# Substitutions in a minibinder against a CHRD domain-containing protein

The target was a CHRD domain-containing protein from Acetobacteraceae.

Target sequence: MRCHSEFCGRSQYMIRSYLFAGLTLAAPVLAVAPAEARTQHVTGQFTPAAGVTETPSGSVTATLDDKKNLVTYHITWKGLSGPVMAAHFHGPADPGQDAGVLAPISGPYTSPLRGAVILTPEQVTALRAGRVYVNLHTAAHPDGEARAQLQVR

Starting binder sequence: MEDYDIELILEDEDGEEVTVYLSKEGLKYERGDEDGFPYYILDVYEEGEEEPSLVVFLIEGDRFQFSSLSSLYKENKELLIEAFFELKKMQ

Predicted structure:
Amino acid sequence: MRCHSEFCGRSQYMIRSYLFAGLTLAAPVLAVAPAEARTQHVTGQFTPAAGVTETPSGSVTATLDDKKNLVTYHITWKGLSGPVMAAHFHGPADPGQDAGVLAPISGPYTSPLRGAVILTPEQVTALRAGRVYVNLHTAAHPDGEARAQLQVR
Amino acid sequence: MEDYDIELILEDEDGEEVTVYLSKEGLKYERGDEDGFPYYILDVYEEGEEEPSLVVFLIEGDRFQFSSLSSLYKENKELLIEAFFELKKMQ
Repeated sequence: MRCHSEFCGRSQYMIRSYLFAGLTLAAPVLAVAPAEARTQHVTGQFTPAAGVTETPSGSVTATLDDKKNLVTYHITWKGLSGPVMAAHFHGPADPGQDAGVLAPISGPYTSPLRGAVILTPEQVTALRAGRVYVNLHTAAHPDGEARAQLQVR
Repeated sequence: MEDYDIELILEDEDGEEVTVYLSKEGLKYERGDEDGFPYYILDVYEEGEEEPSLVVFLIEGDRFQFSSLSSLYKENKELLIEAFFELKKMQ
């Protein structure tokens, strides 16, 4: 292990201050209010994957924090052929098309399942475009048993 | 020089050392949505950087999740996990 123990002395904050020299203007200077953080709601409903005779159901609900590119999610399911063995976010893909793994979903895979994942800006763009889905894998359906295409409101 | 509580020396895949700084103020507890399921966001400041990178820790019962986009942080996740628990004790 390469940490220094307790590793540390305490430190005081250092704050940088910048002085602005302004030009005198005849027109009024508009003050810009700080932008508020934005969150968006994400939802999806599980439907059976192609060729699946089971009737899985359930949902994905999540929030996307635009400043952090952070998705926090809550996933529920029932009616699968057996226990979930793996789950992933996939994309970019339109409904009815498949894509590779975009981000993992960690186990254990019990419903309800909660988690959080940081996405790249490109992955957030795909999510906003409705081109991300969650896939649930089971032993009977290792390529996926249930799929939820995600929509951002 | 940044104020910090923990300094870590991480090693990238080429063996190059990267110094990061962590603080208890940079560890934020979040509930997420209404279910009260806790998760933490940790700001990780690399030496010389003004903007932090983020690491997410999620704990629920026996579930523990580590999330990062950085291969450096993933390769050194055990150090970051240890630091996370030390920072939690400081709060």

All structures and effects on binding reported here were computed rather than measured, and are at best reasonable estimates.

## 1. D3R/F37M

D3R/F37M was predicted to be of little consequence for binding. D3, in the binder's N-terminal loop, had rested against target S11 and Q12, whereas R3 found no lasting partner. On binder strand 4, F37 had packed against target R114, and M37 reached both R114 and G115 in a shifted pose. Methionine, long and hydrophobic, may have covered this surface adequately, although opposing effects of the two substitutions could not be excluded. The starting design remained the current lead.

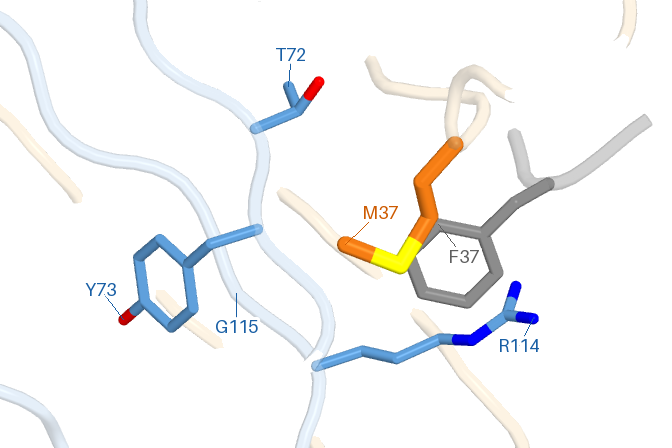
F37M near target T72, Y73, R114 and G115, with the old binder laid onto the new pose, the old side chain in gray, the new one in orange and target residues in blue. Only one of the repeated predictions is pictured each time, with dashes for its possible hydrogen bonds; the discussion ignores those that don't recur across predictions.

## 2. L54F

L54F gave a better binder in the prediction. L54, on binder strand 5, had contacted only target K68. The pose shifted, and F54 retained K68 while also reaching target I118. The larger ring probably bridged the aliphatic stem of the lysine and the branched isoleucine, covering more nonpolar surface than leucine could. This design became the current lead.

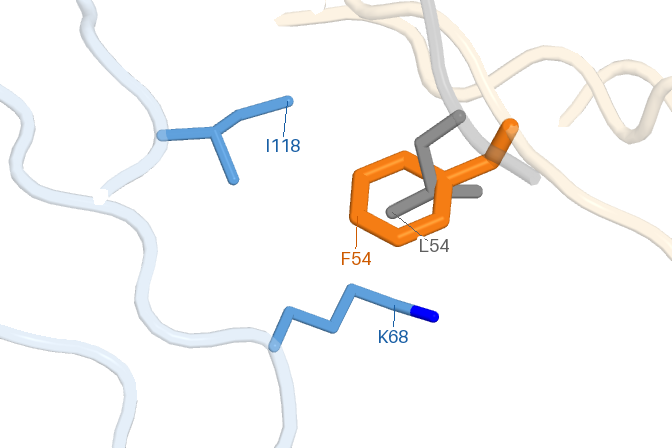
L54F with target K68 and I118.

## 3. L69F

With L69F, predicted binding weakened. L69, in the binder loop after strand 6, had packed against target I118, L119 and T120. The variant could not be placed on the target with confidence, so no contacts could be assigned to F69. A rigid ring may have been too bulky for a site that accommodated leucine, but no reliable structure supported that inference. L69 was retained.

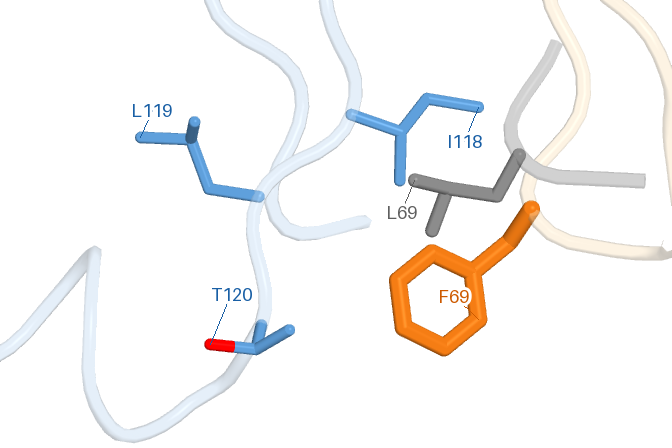
L69F with target I118, L119 and T120.

## 4. E60D

E60D, applied to the current lead, yielded a binder expected to hold the target more tightly. On binder strand 5, both E60 and D60 packed against target R114 and formed a salt bridge with it, so the contacts alone did not explain the gain. Aspartate is one methylene shorter and less flexible, and it may have held the charge pair in a better geometry as the pose shifted. The current lead now carried L54F/E60D.

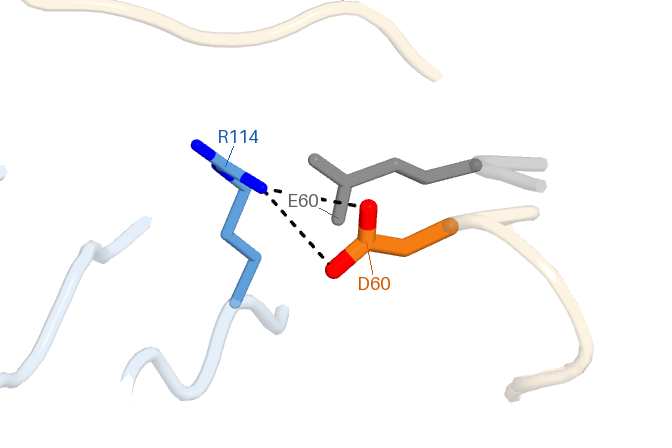
E60D with target R114.

## 5. F37L

Predicted affinity was compromised by F37L. In the current lead, binder F37 lay across target T72, Y73 and R114. L37 kept the R114 contact and made a backbone hydrogen bond to T72, but no longer packed against T72 or Y73. Leucine was probably too short to span neighboring target strands. That reading was compatible with design 1, where the longer methionine appeared tolerable, albeit alongside another substitution. F37 was kept.

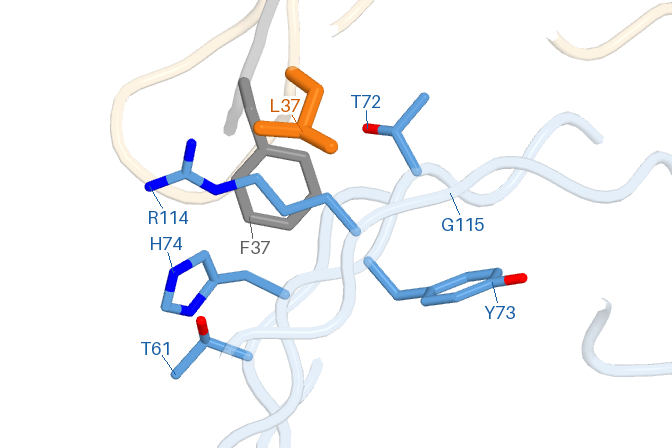
F37L with target T61, T72, Y73, H74, R114 and G115.

## 6. E11Y

In the models, E11Y made no real difference to binding. E11, on binder strand 1, had no persistent contact with the target, and Y11 only grazed target R2 in a shifted pose. Exchanging a charge for an aromatic ring presumably mattered little at a position so peripheral to the interface. The current lead was unchanged.

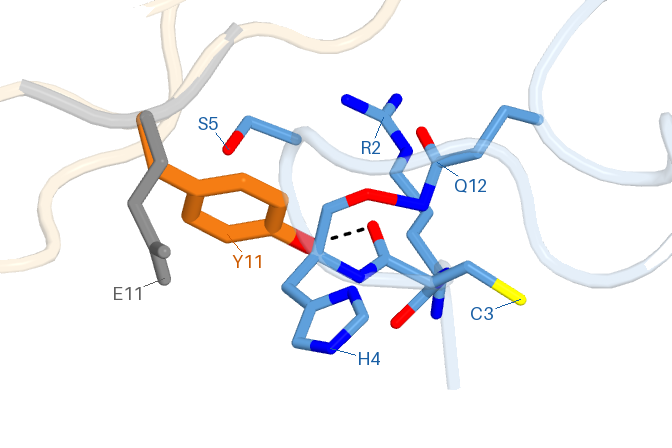
E11Y near target R2, C3, H4, S5 and Q12, with the old binder laid onto the new pose.

## 7. E2S/D3E

E2S/D3E produced no appreciable change in predicted binding. Both positions lay in the binder's N-terminal loop, and neither engaged the target consistently before or after substitution, although the pose shifted. The contacts that D3 had made in the starting design were already absent from the current lead. Together with design 1, this suggested that the binder's N-terminus contributed little. Neither substitution was carried forward.

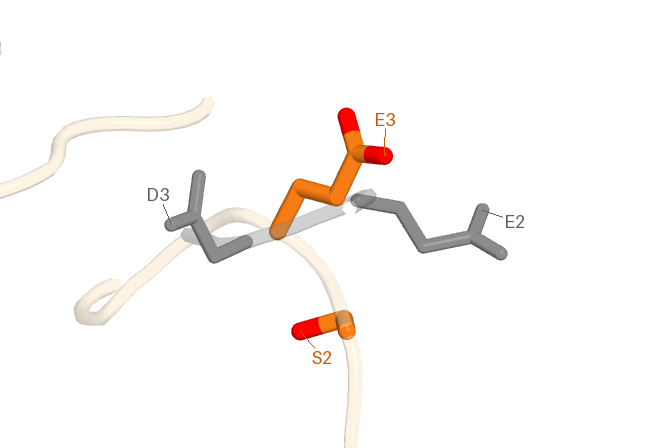
E2S/D3E with the old binder laid onto the new pose and no target residue close enough to be drawn.

## 8. R63L

With R63L, modelled binding declined. R63, on binder strand 6, had packed against P108 in a target loop and hydrogen-bonded to its backbone. L63 made no stable contact, the pose shifted, and binder L69 lost its packing against target T120. Arginine combines a long stem with hydrogen-bond donors at its tip, and the shorter, nonpolar leucine apparently could not secure the loop in the same way. R63 was retained.

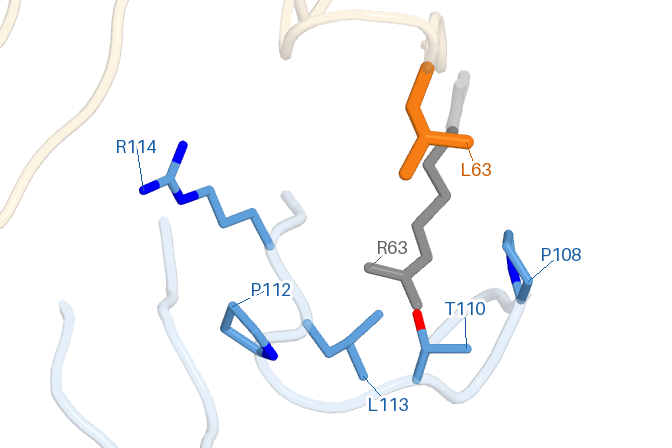
R63L with target P108, T110, P112, L113 and R114.

## 9. L58I/D60E

L58I/D60E yielded a looser binder by prediction. On binder strand 5, L58 had packed against target G115, and I58 contacted both G115 and A116 in a shifted pose. E60 preserved the packing and salt bridge with target R114, so no lost contact accounted for the decline. D60E reversed the favorable substitution of design 4 and may have been sufficient to explain the result, leaving the effect of L58I unresolved. The current lead kept L58 and D60.

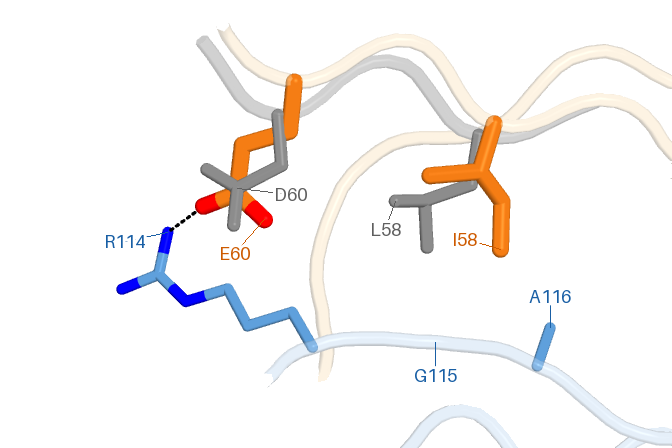
L58I/D60E with target R114, G115 and A116.

## 10. E11Y/G32S

Computed affinity improved with E11Y/G32S. Binder position 11 stayed clear of the target with either side chain. On binder strand 3, G32 had made no lasting contact, whereas S32 packed against target T72 and hydrogen-bonded to it. Nearby, binder E34 gained packing and a hydrogen bond with target T61, as well as a hydrogen bond to the backbone of A62.

Because E11Y alone had been neutral on the same background in design 6, G32S was the likely source of the gain, although it was not tested separately. A small hydroxyl group is a natural partner for threonine, and replacing glycine may also have steadied the loop bearing E34. Both substitutions were carried into the current lead.

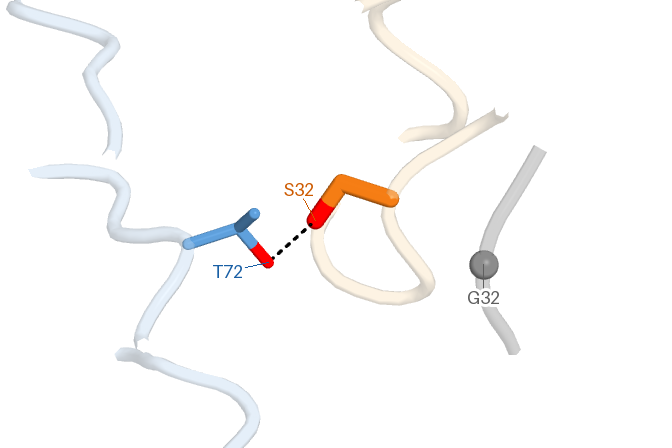
G32S with target T72.

## 11. E34L

On the computed evidence, E34L was a loss for binding. From its binder loop, E34 had hydrogen-bonded to target T61 and T63 and to the backbone of A62 and T63. L34 packed broadly against target T61, A62, T63, Y73 and H74, but its side chain could form no hydrogen bonds.

In the shifted pose, binder D33 gained a hydrogen bond to target T39, and binder E86 met target F7. However, binder D35 and F37 lost their packing against target R114 and Y73, respectively, and binder Q65 lost its hydrogen bond to the R114 backbone. Wider nonpolar contact did not appear to compensate for polar pairing on this threonine-rich surface. E34 was kept.

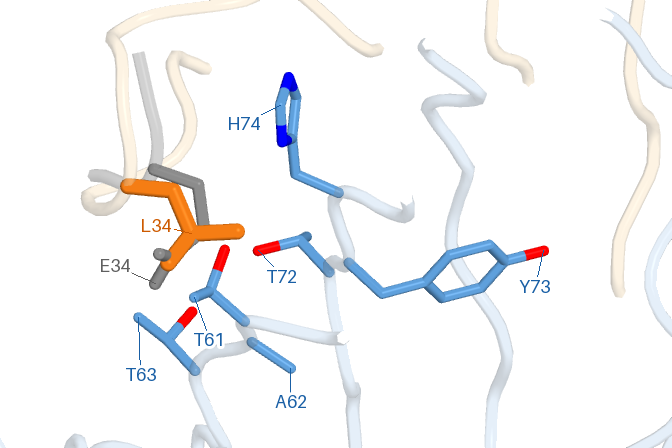
E34L near target T61, A62, T63, T72, Y73 and H74, with the old binder laid onto the new pose.

## 12. R63V

R63V gave a far worse binder in the prediction. In the current lead, binder R63 packed against target P108 and L113 and hydrogen-bonded to T110 and the P108 backbone. V63 maintained none of these interactions. The pose shifted, and the losses extended across the interface, with binder S32 leaving target T72 and binder E34 no longer packing against target T61. Like leucine in design 8, valine lacked both reach and side-chain donors, which suggested that R63 helped to orient the whole binder. The substitution was not adopted.

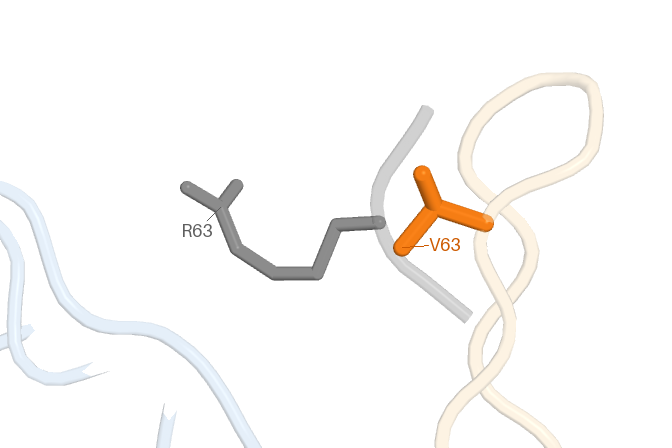
R63V with the old binder laid onto the new pose and no target residue close enough to be drawn.

## 13. R63L/Q65R

With R63L/Q65R, predicted binding weakened sharply. Of the interactions made by binder R63, L63 retained only packing against target P108. Q65, also on binder strand 6, had packed against target S106 and hydrogen-bonded to the backbone of R114 and A116, a role suited to an amide that can both donate and accept. R65 bonded instead to the backbone of target G107. The pose shifted, and binder E34 lost its contacts with target T61 and its bond to the A62 backbone.

R63L alone had caused a smaller decline on an earlier background, so Q65R may have added to the loss, but its share was not isolated. The current lead was retained.

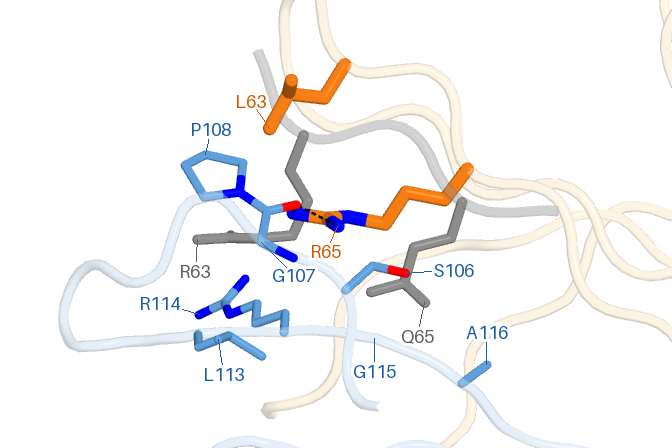
R63L/Q65R with target S106, G107, P108, L113, R114, G115 and A116.

## 14. F54I/L58I

F54I/L58I yielded a binder expected to hold the target far more loosely. On binder strand 5, I54 kept the contact with target I118 but lost K68, while I58 packed against target A116 instead of G115. The pose shifted, and binder E34 lost hydrogen bonds to target T61 and the backbone of A62 and T63.

As with leucine before design 2, an aliphatic residue at position 54 reached only part of the surface covered by phenylalanine. Branching close to the backbone may also have fitted poorly at position 58, but the two effects could not be separated. Neither substitution was kept.

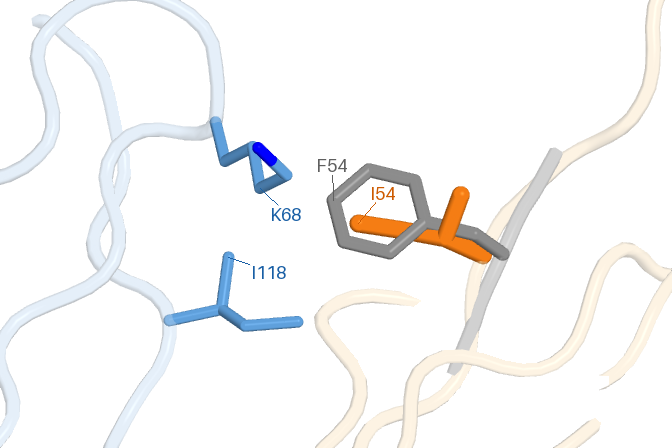
F54I near target K68 and I118, with the old binder laid onto the new pose.

## 15. E34F

Modelled affinity was reduced by E34F. Binder F34 packed only against target T61, and the hydrogen bonds that E34 had made along T61 to T63 disappeared. Neighboring binder residues were also affected, as S32 lost target T72 and D35 no longer packed against target R114. Both leucine and phenylalanine thus fared worse than glutamate, consistent with a site that rewarded hydrogen bonding over hydrophobic bulk. E34 was retained.

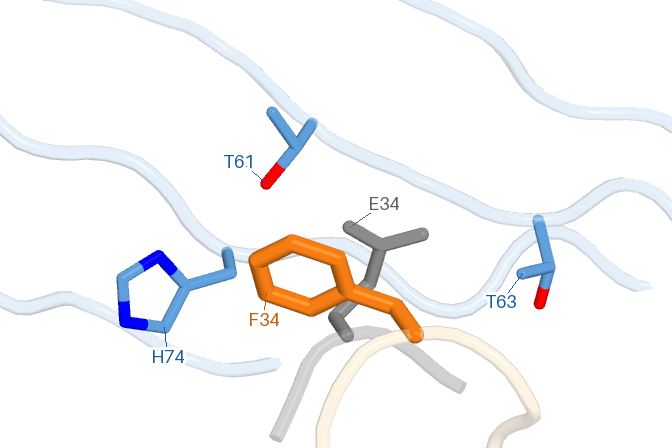
E34F with target T61, T63 and H74.

## Final design and target preferences

The best design overall was design 10, which carried E11Y/G32S/L54F/E60D relative to the start. It was predicted to bind far better than the starting design, and its interface was modelled with confidence.

Final binder sequence: MEDYDIELILYDEDGEEVTVYLSKEGLKYERSDEDGFPYYILDVYEEGEEEPSFVVFLIDGDRFQFSSLSSLYKENKELLIEAFFELKKMQ

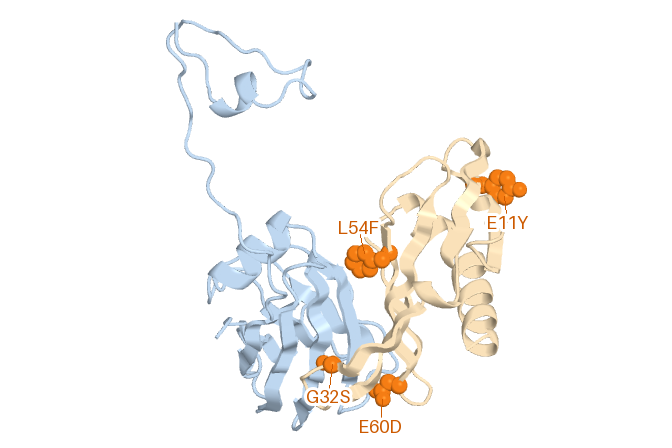
The whole final complex, with the target in pale blue, the binder in pale orange and the side chains that differ from the start as orange spheres.

The predictions favored a largely hydrophobic binder sheet laid across the target's strands. Phenylalanine suited binder position 54, bridging target K68 and I118, and position 37, spanning target T72, Y73, R114 and G115. Leucine was preferred to phenylalanine at binder position 69, against target I118 to T120. Binder Y39, I41, V56 and L58 completed this surface, although none was varied alone.

Around that surface, the predictions favored specific polar side chains on the binder: serine at 32 for target T72, glutamate at 34 for target T61 to T63, aspartate at 60 for target R114, and arginine at 63 for target P108 and T110. In the final model, binder D35 also formed a salt bridge with R114, while binder Q65 and S67 hydrogen-bonded to the backbone of the same target strand. The models argued against hydrophobic replacements at binder positions 34 and 63, leucine at 37, and the two pairs that included isoleucine at 58, and they suggested little to gain at positions 2, 3 and 11.